Student: The target is non-specific lipid-transfer protein 3 from Arabidopsis thaliana.

Target sequence: AISCGTVAGSLAPCATYLSKGGLVPPSCCAGVKTLNSMAKTTPDRQQACRCIQSTAKSISGLNPSLASGLPGKCGVSIPYPISMSTNCNNIK

Starting minibinder: HHLLRGLSEDHRIQAFVFINIIELFMRKYIEAGGGDSPEAREARRELRSIIRFIRRFLRRARAADD

This is the structural model for those sequences.
Amino acid sequence: AISCGTVAGSLAPCATYLSKGGLVPPSCCAGVKTLNSMAKTTPDRQQACRCIQSTAKSISGLNPSLASGLPGKCGVSIPYPISMSTNCNNIK
Amino acid sequence: HHLLRGLSEDHRIQAFVFINIIELFMRKYIEAGGGDSPEAREARRELRSIIRFIRRFLRRARAADD
């Protein structure tokens, strides 16, 4: 099962970019790719969604536009929008 | 915070992600009454997980910043 500790650990390298912009660190993109690969079942994807939202709330000054654009900058296709308004129960 | 002393700015920002998640699940545990409800058990499990990650993170970050 996916834990929010693992999600937070994978996304922590993104924190500076998500709050201040600039260059996306390679370690950030590695974490995004790892999270994308971990969510193999519908329940795993829903849990990852909830953990991503909790992690995003923990980043002071997070820029929502940078967050929504991050998968694309890392070359990762996420089949659902990454936003605080996403209902994680609707993720298939 | 003295646990973050000596870390680079980037590592301190990352550490605060873990600290804020710990505070979130501590609050959830207290709000669930601290018992064995499904909500309280989940919060305890998450706290153990995130504390393990922050300990490993701090160890690695201090080694990298030396």

Tutor: Every structure and outcome here is computed, and none is measured in an assay.

Student: What does the replacement L24F do?

Tutor: Its predicted effect is negative, so the starting design stays. Leu24, on the binder's first helix, only grazes the target's Ser54. With phenylalanine there, the binder cannot be placed reliably on the target. A rigid ring may be awkward at this spot, but there are no dependable contacts to confirm that.

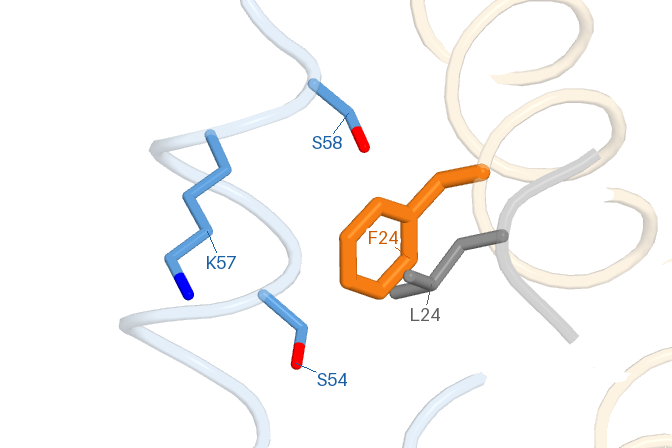
L24F is shown with the old side chain in gray, the new one in orange, and target residues Ser54, Lys57 and Ser58 in blue. These views use one predicted model apiece and draw its polar contacts as dashes; the text follows the consensus of the predictions, so the two can differ.

Student: And L24M, at the same position?

Tutor: This variant is expected to be a stronger binder and becomes the best design so far. Met24 rests against the target's Ser54, which leucine hardly reaches. Methionine is unbranched and flexible, which may help it settle onto that target helix.

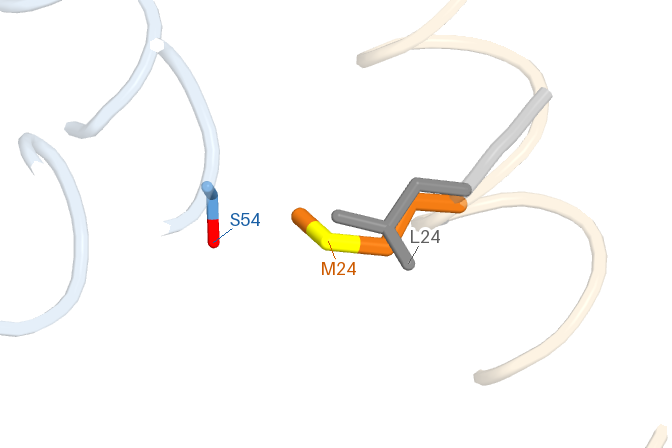
L24M is shown beside the target's Ser54.

Student: With Met24 in place, how does I13Y fare?

Tutor: It is expected to reduce affinity sharply, so Ile13 stays. This first-helix isoleucine lies against the target's Ala15, whereas the tyrosine variant has no trustworthy bound arrangement. Alanine offers only a methyl group, and a compact aliphatic partner may match it better than a long aromatic one.

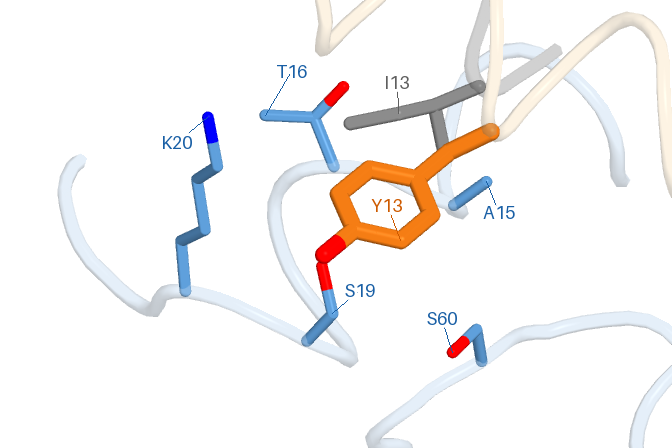
I13Y appears with target residues Ala15, Thr16, Ser19, Lys20 and Ser60.

Student: What about I21W?

Tutor: The predicted effect is strongly negative, and the replacement is dropped. In the best design so far, Ile21 on the first helix meets the target's Thr55. With tryptophan, the binder's placement becomes uncertain. Plausibly the double ring needs more room than these facing helices leave.

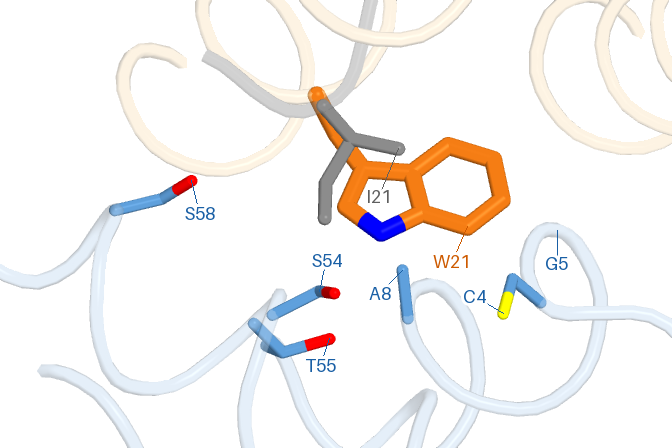
I21W is drawn among target residues including Ala8, Ser54, Thr55 and Ser58.

Student: What happens with M24S?

Tutor: The variant is expected to be a weaker binder, so Met24 remains. Methionine leans on the target's Ser54, while serine leaves the complex without a reliable model. Lost nonpolar surface could contribute, as could serine's lower tendency to form a helix, but both are inferences.

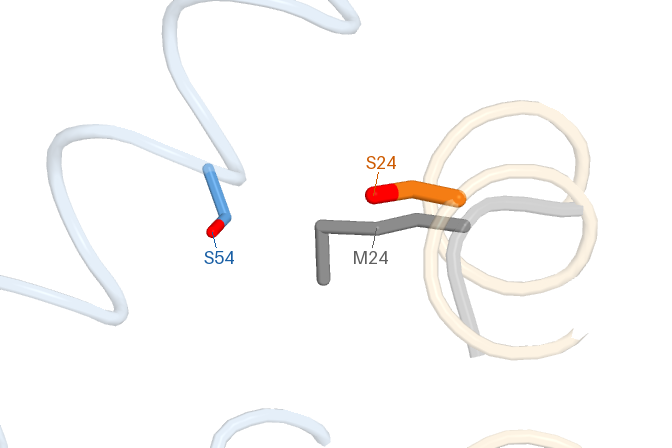
M24S is shown next to the target's Ser54.

Student: How does I50L compare?

Tutor: It is expected to enhance affinity and is carried forward with Met24. On the binder's second helix, both isoleucine and leucine cover the target's Gly5. The gains appear elsewhere: binder Met24 also reaches target Ser58, and binder Glu46 forms a hydrogen bond with target Gln47. Leucine branches farther from the backbone than isoleucine, which may let the binder seat itself a little differently.

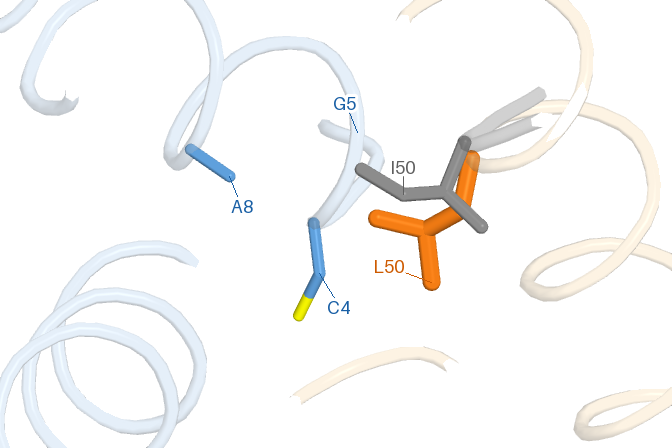
I50L appears with target residues Cys4, Gly5 and Ala8.

Student: What is predicted for V17T?

Tutor: A much weaker binder is expected, so Val17 stays. This first-helix valine lightly brushes the target's Ala15, Thr55, Ser58 and Ile59, and the threonine variant has no dependable placement. Threonine is nearly the same shape but trades a methyl for a hydroxyl. That hydroxyl may end up shielded from water without a hydrogen-bond partner.

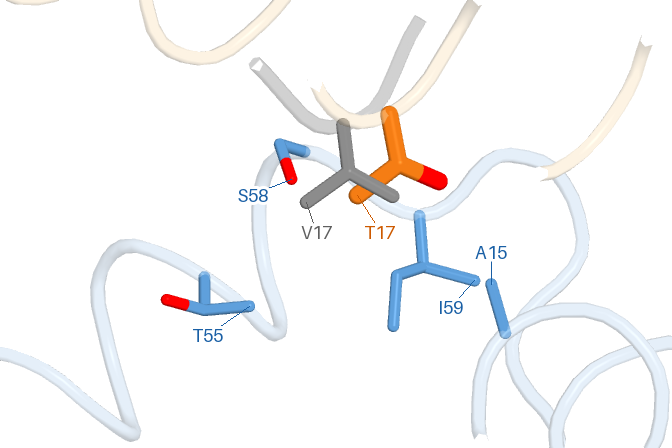
V17T is shown with target residues Ala15, Thr55, Ser58 and Ile59.

Student: And S49E?

Tutor: Its predicted effect is strongly negative, and Ser49 is retained. From the second helix, serine makes a hydrogen bond to Ser3 in a target loop. Glutamate still touches that residue but loses the bond, and binder Met24 loses contact with target Ser58. A short hydroxyl side chain seems to suit this distance better than a long, charged one.

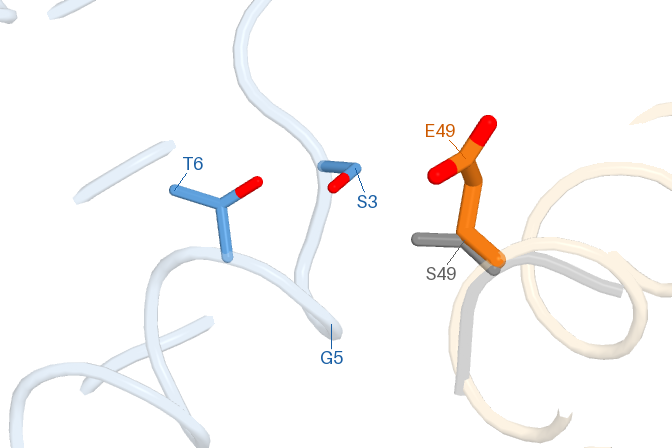
S49E is drawn beside target residues Ser3, Gly5 and Thr6.

Student: What does E9T do?

Tutor: It is expected to reduce affinity greatly and is set aside. Glu9, on the first helix, forms a salt bridge with the target's Lys20. Threonine, short and uncharged, keeps no consistent contact with the target, and binder Met24 again parts from target Ser58. The missing charge pair is the likeliest cause.

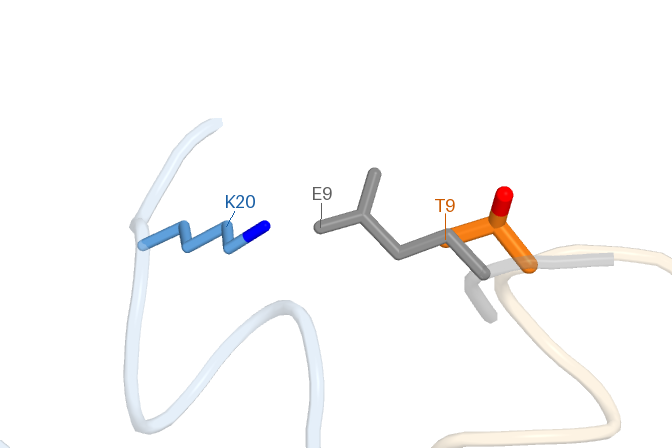
E9T is shown with the target's Lys20.

Student: How about N20H?

Tutor: This variant is expected to be a far weaker binder, so Asn20 stays. The first-helix asparagine sits against the target's Ser58 and hydrogen-bonds to its backbone. With histidine, no convincing complex emerges. Histidine can form hydrogen bonds too, but its ring may not reproduce the position of the smaller amide.

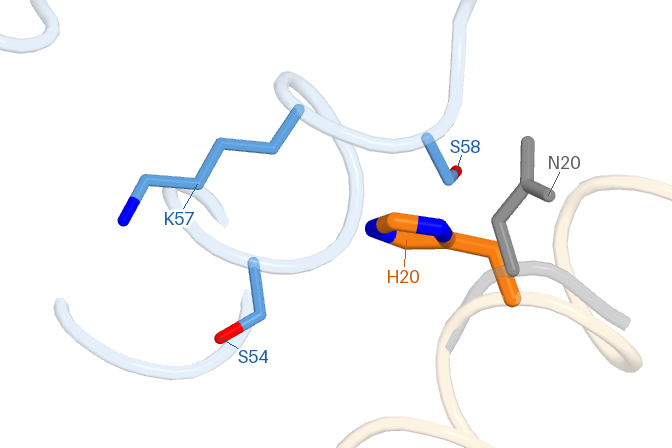
N20H appears with target residues Ser54, Lys57 and Ser58.

Student: What comes of I21L?

Tutor: The predicted effect is strongly positive, and Leu21 joins Met24 and Leu50 in the best design so far. Isoleucine here contacts the target's Thr55 and Ser58; leucine keeps both and adds Ser54. The two side chains are isomers, so the benefit probably comes from shape, perhaps helped by leucine's preference for helices. Together with the tryptophan result, this suggests a site where fit matters more than bulk.

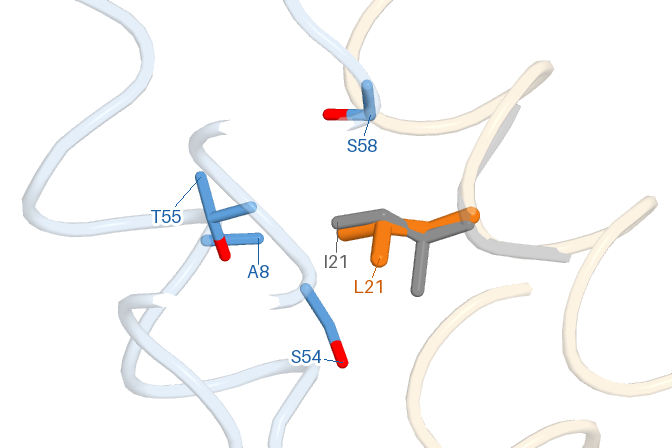
I21L is shown among target residues Ala8, Ser54, Thr55 and Ser58.

Student: Where does F18H rank?

Tutor: It is expected to be a much weaker binder, and Phe18 is kept. From the first helix, phenylalanine spreads across the target's Ala8, Gly9 and Ala12, while histidine touches only Ala8. These small residues form a shallow, largely nonpolar patch, which a smaller, polar ring probably covers poorly.

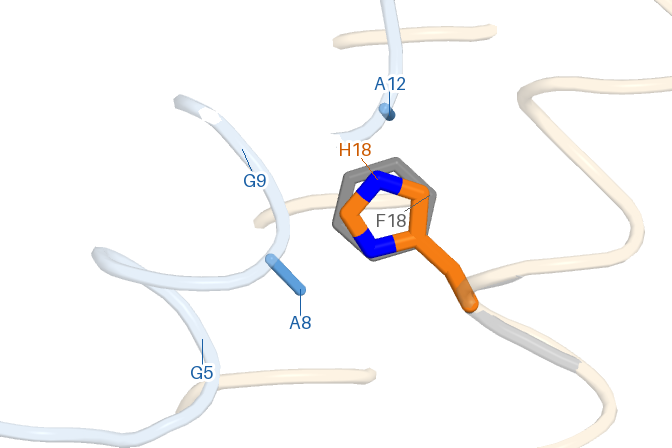
F18H is drawn with target residues Gly5, Ala8, Gly9 and Ala12.

Student: And I13W?

Tutor: The predicted effect is large and negative, so Ile13 remains. Isoleucine now contacts the target's Ala15 and Thr16. Tryptophan leaves both for Ser19, Lys20 and Ser60, and a backbone hydrogen bond between binder Val17 and target Ser58 disappears. Reaching new neighbours apparently fails to make up for the original fit.

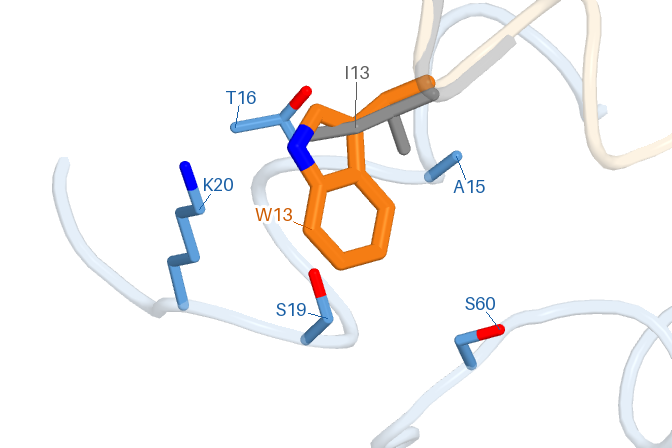
I13W appears with target residues Ala15, Thr16, Ser19, Lys20 and Ser60.

Student: What does F18V change?

Tutor: It is expected to reduce affinity and is not kept. Valine holds none of phenylalanine's contacts with the target's Ala8, Gly9 and Ala12, and binder Phe53 also comes away from target Gly5 and Thr6. In exchange, binder Val17 meets target Ile59, and binder Ser49 hydrogen-bonds to the backbone of target Gly5. Position 18 seems to need reach as well as nonpolar character.

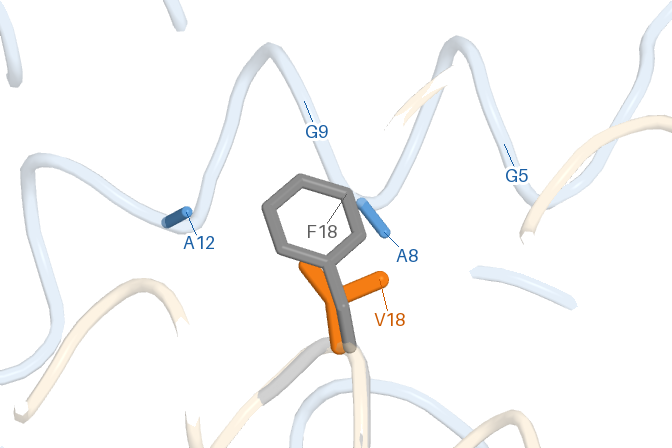
F18V is shown beside target residues Gly5, Ala8, Gly9 and Ala12.

Student: How does M24T fare?

Tutor: The predicted effect is about neutral, and Met24 stays. Threonine gives up methionine's contact with the target's Ser54 and makes no lasting one of its own, so that contact is not essential in this design. Binder Leu21 now also covers Ser54, which might explain the tolerance. Serine at position 24 is paired with Ile21 in the earlier variant, so the two small residues cannot be compared directly.

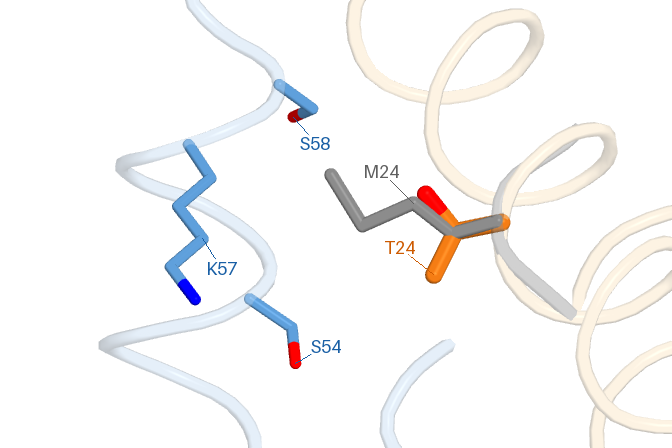
M24T is drawn with target residues Ser54, Lys57 and Ser58.

Student: What about I54F in the binder?

Tutor: It is expected to enhance affinity, and this variant becomes the best design so far. Neither isoleucine nor phenylalanine at this second-helix position touches the target consistently, so the contacts do not explain the gain. An effect on the binder's own packing is possible, but speculative.

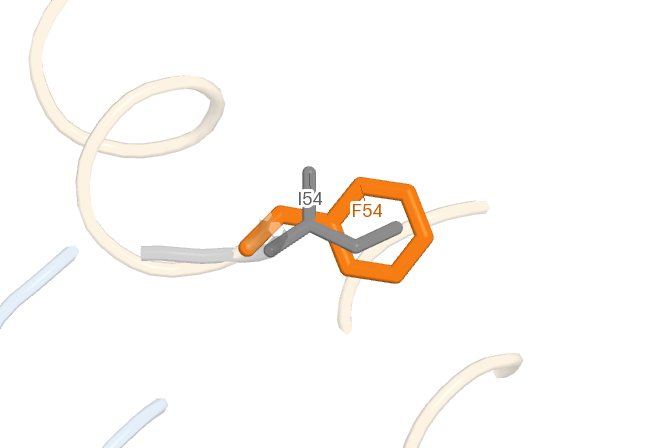
I54F is shown with no target residue near enough to be drawn.

Student: With Phe54 included, what does V17Y do?

Tutor: A far weaker binder is expected, so Val17 is retained. Where valine only skims the surface, tyrosine presses on the target's Ala8, Ala12, Ala15, Thr55 and Ile59 and hydrogen-bonds to the backbone of Ala8. Binder Asp10 rearranges its contacts with target Thr16 and gains a salt bridge to target Lys20. However, binder Gln14 loses target Pro13, and binder Phe18 loses target Ala8. The ring may act as a wedge, making contacts of its own while displacing its neighbours.

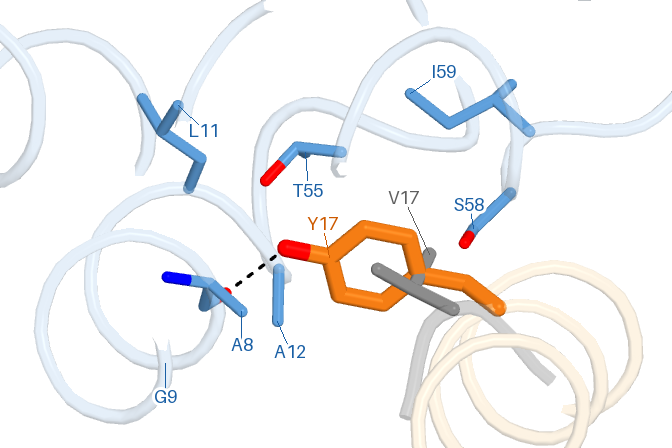
V17Y appears among target residues including Ala8, Ala12, Thr55 and Ile59.

Student: How does I13Y behave in the current design?

Tutor: Its predicted effect is negative, and Ile13 stays. This time there is a complex to interpret: tyrosine keeps the target's Ala15, loses Thr16 and extends to Ser19 and Lys20, while binder Leu50 picks up target Cys4. Tryptophan also abandons Thr16, which supports the idea that large rings overshoot the patch isoleucine fits.

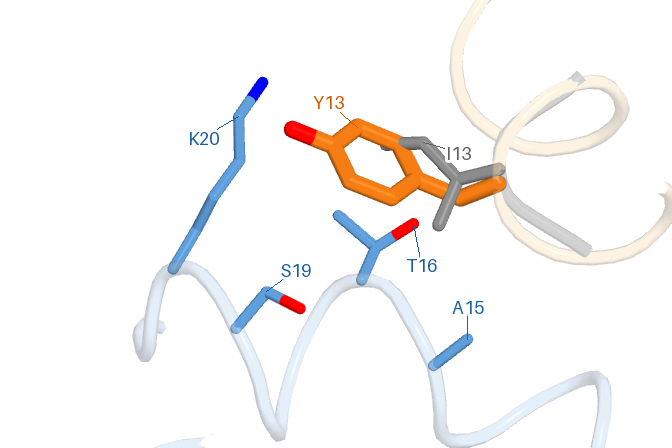
I13Y is shown with target residues Ala15, Thr16, Ser19 and Lys20.

Student: And L50E?

Tutor: It is expected to reduce affinity, so Leu50 is kept. Glutamate swaps leucine's close fit against the target's Gly5 for a hydrogen bond to that residue's backbone. Glycine leaves its backbone accessible, but the bond probably does not repay the lost packing and the cost of drawing a charge out of water.

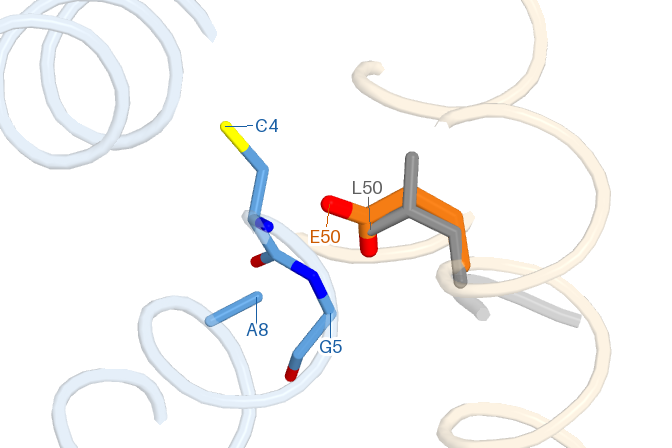
L50E is drawn beside target residues Cys4, Gly5 and Ala8.

Student: Which design ranks highest overall?

Tutor: The one carrying I21L+M24's replacement L24M+I50L+I54F, that is, Leu21, Met24, Leu50 and Phe54, is expected to be a far stronger binder than the starting design.

Its sequence is: HHLLRGLSEDHRIQAFVFINLIEMFMRKYIEAGGGDSPEAREARRELRSLIRFFRRFLRRARAADD

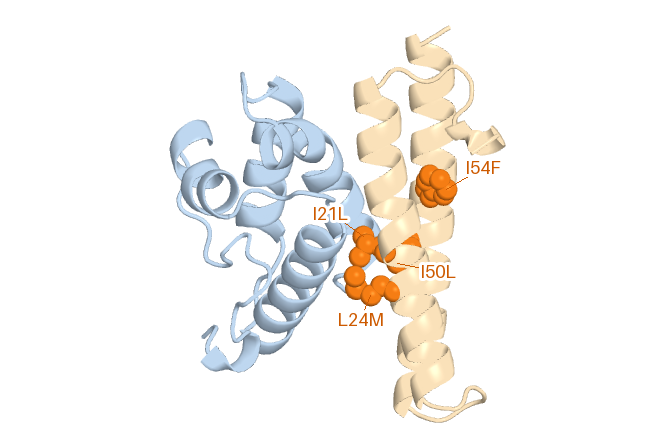
The whole final complex is shown with the target in pale blue, the binder in pale orange and the side chains that differ from the start as orange spheres.

Student: What does this target want from a binder?

Tutor: The predictions favor nonpolar side chains sized to fit target helices rich in small residues. On the binder's first helix, that means compact Ile13 against target Ala15 and Thr16, small Val17 nearby, the broad ring of Phe18 over target Ala8 and Gly9, and Leu21 across target Ser54, Thr55 and Ser58. Methionine suits position 24, though threonine does about as well alongside Leu21. On the second helix, they favor Leu50 over target Gly5, and Phe54 without a steady target contact.

They also favor specific polar partners: acidic Glu9 for target Lys20, the amide of Asn20 for the backbone of target Ser58, and short Ser49 for target Ser3. Binder Asp10, Gln14, Phe25, Glu46 and Phe53 contact the target too, but no variant tests them.

The predictions argue against large rings at binder positions 13, 17, 21 and 24, against making 17 or 18 polar or shrinking 18, and against glutamate at 49 or 50. Added contacts tend not to pay when they displace those already in place.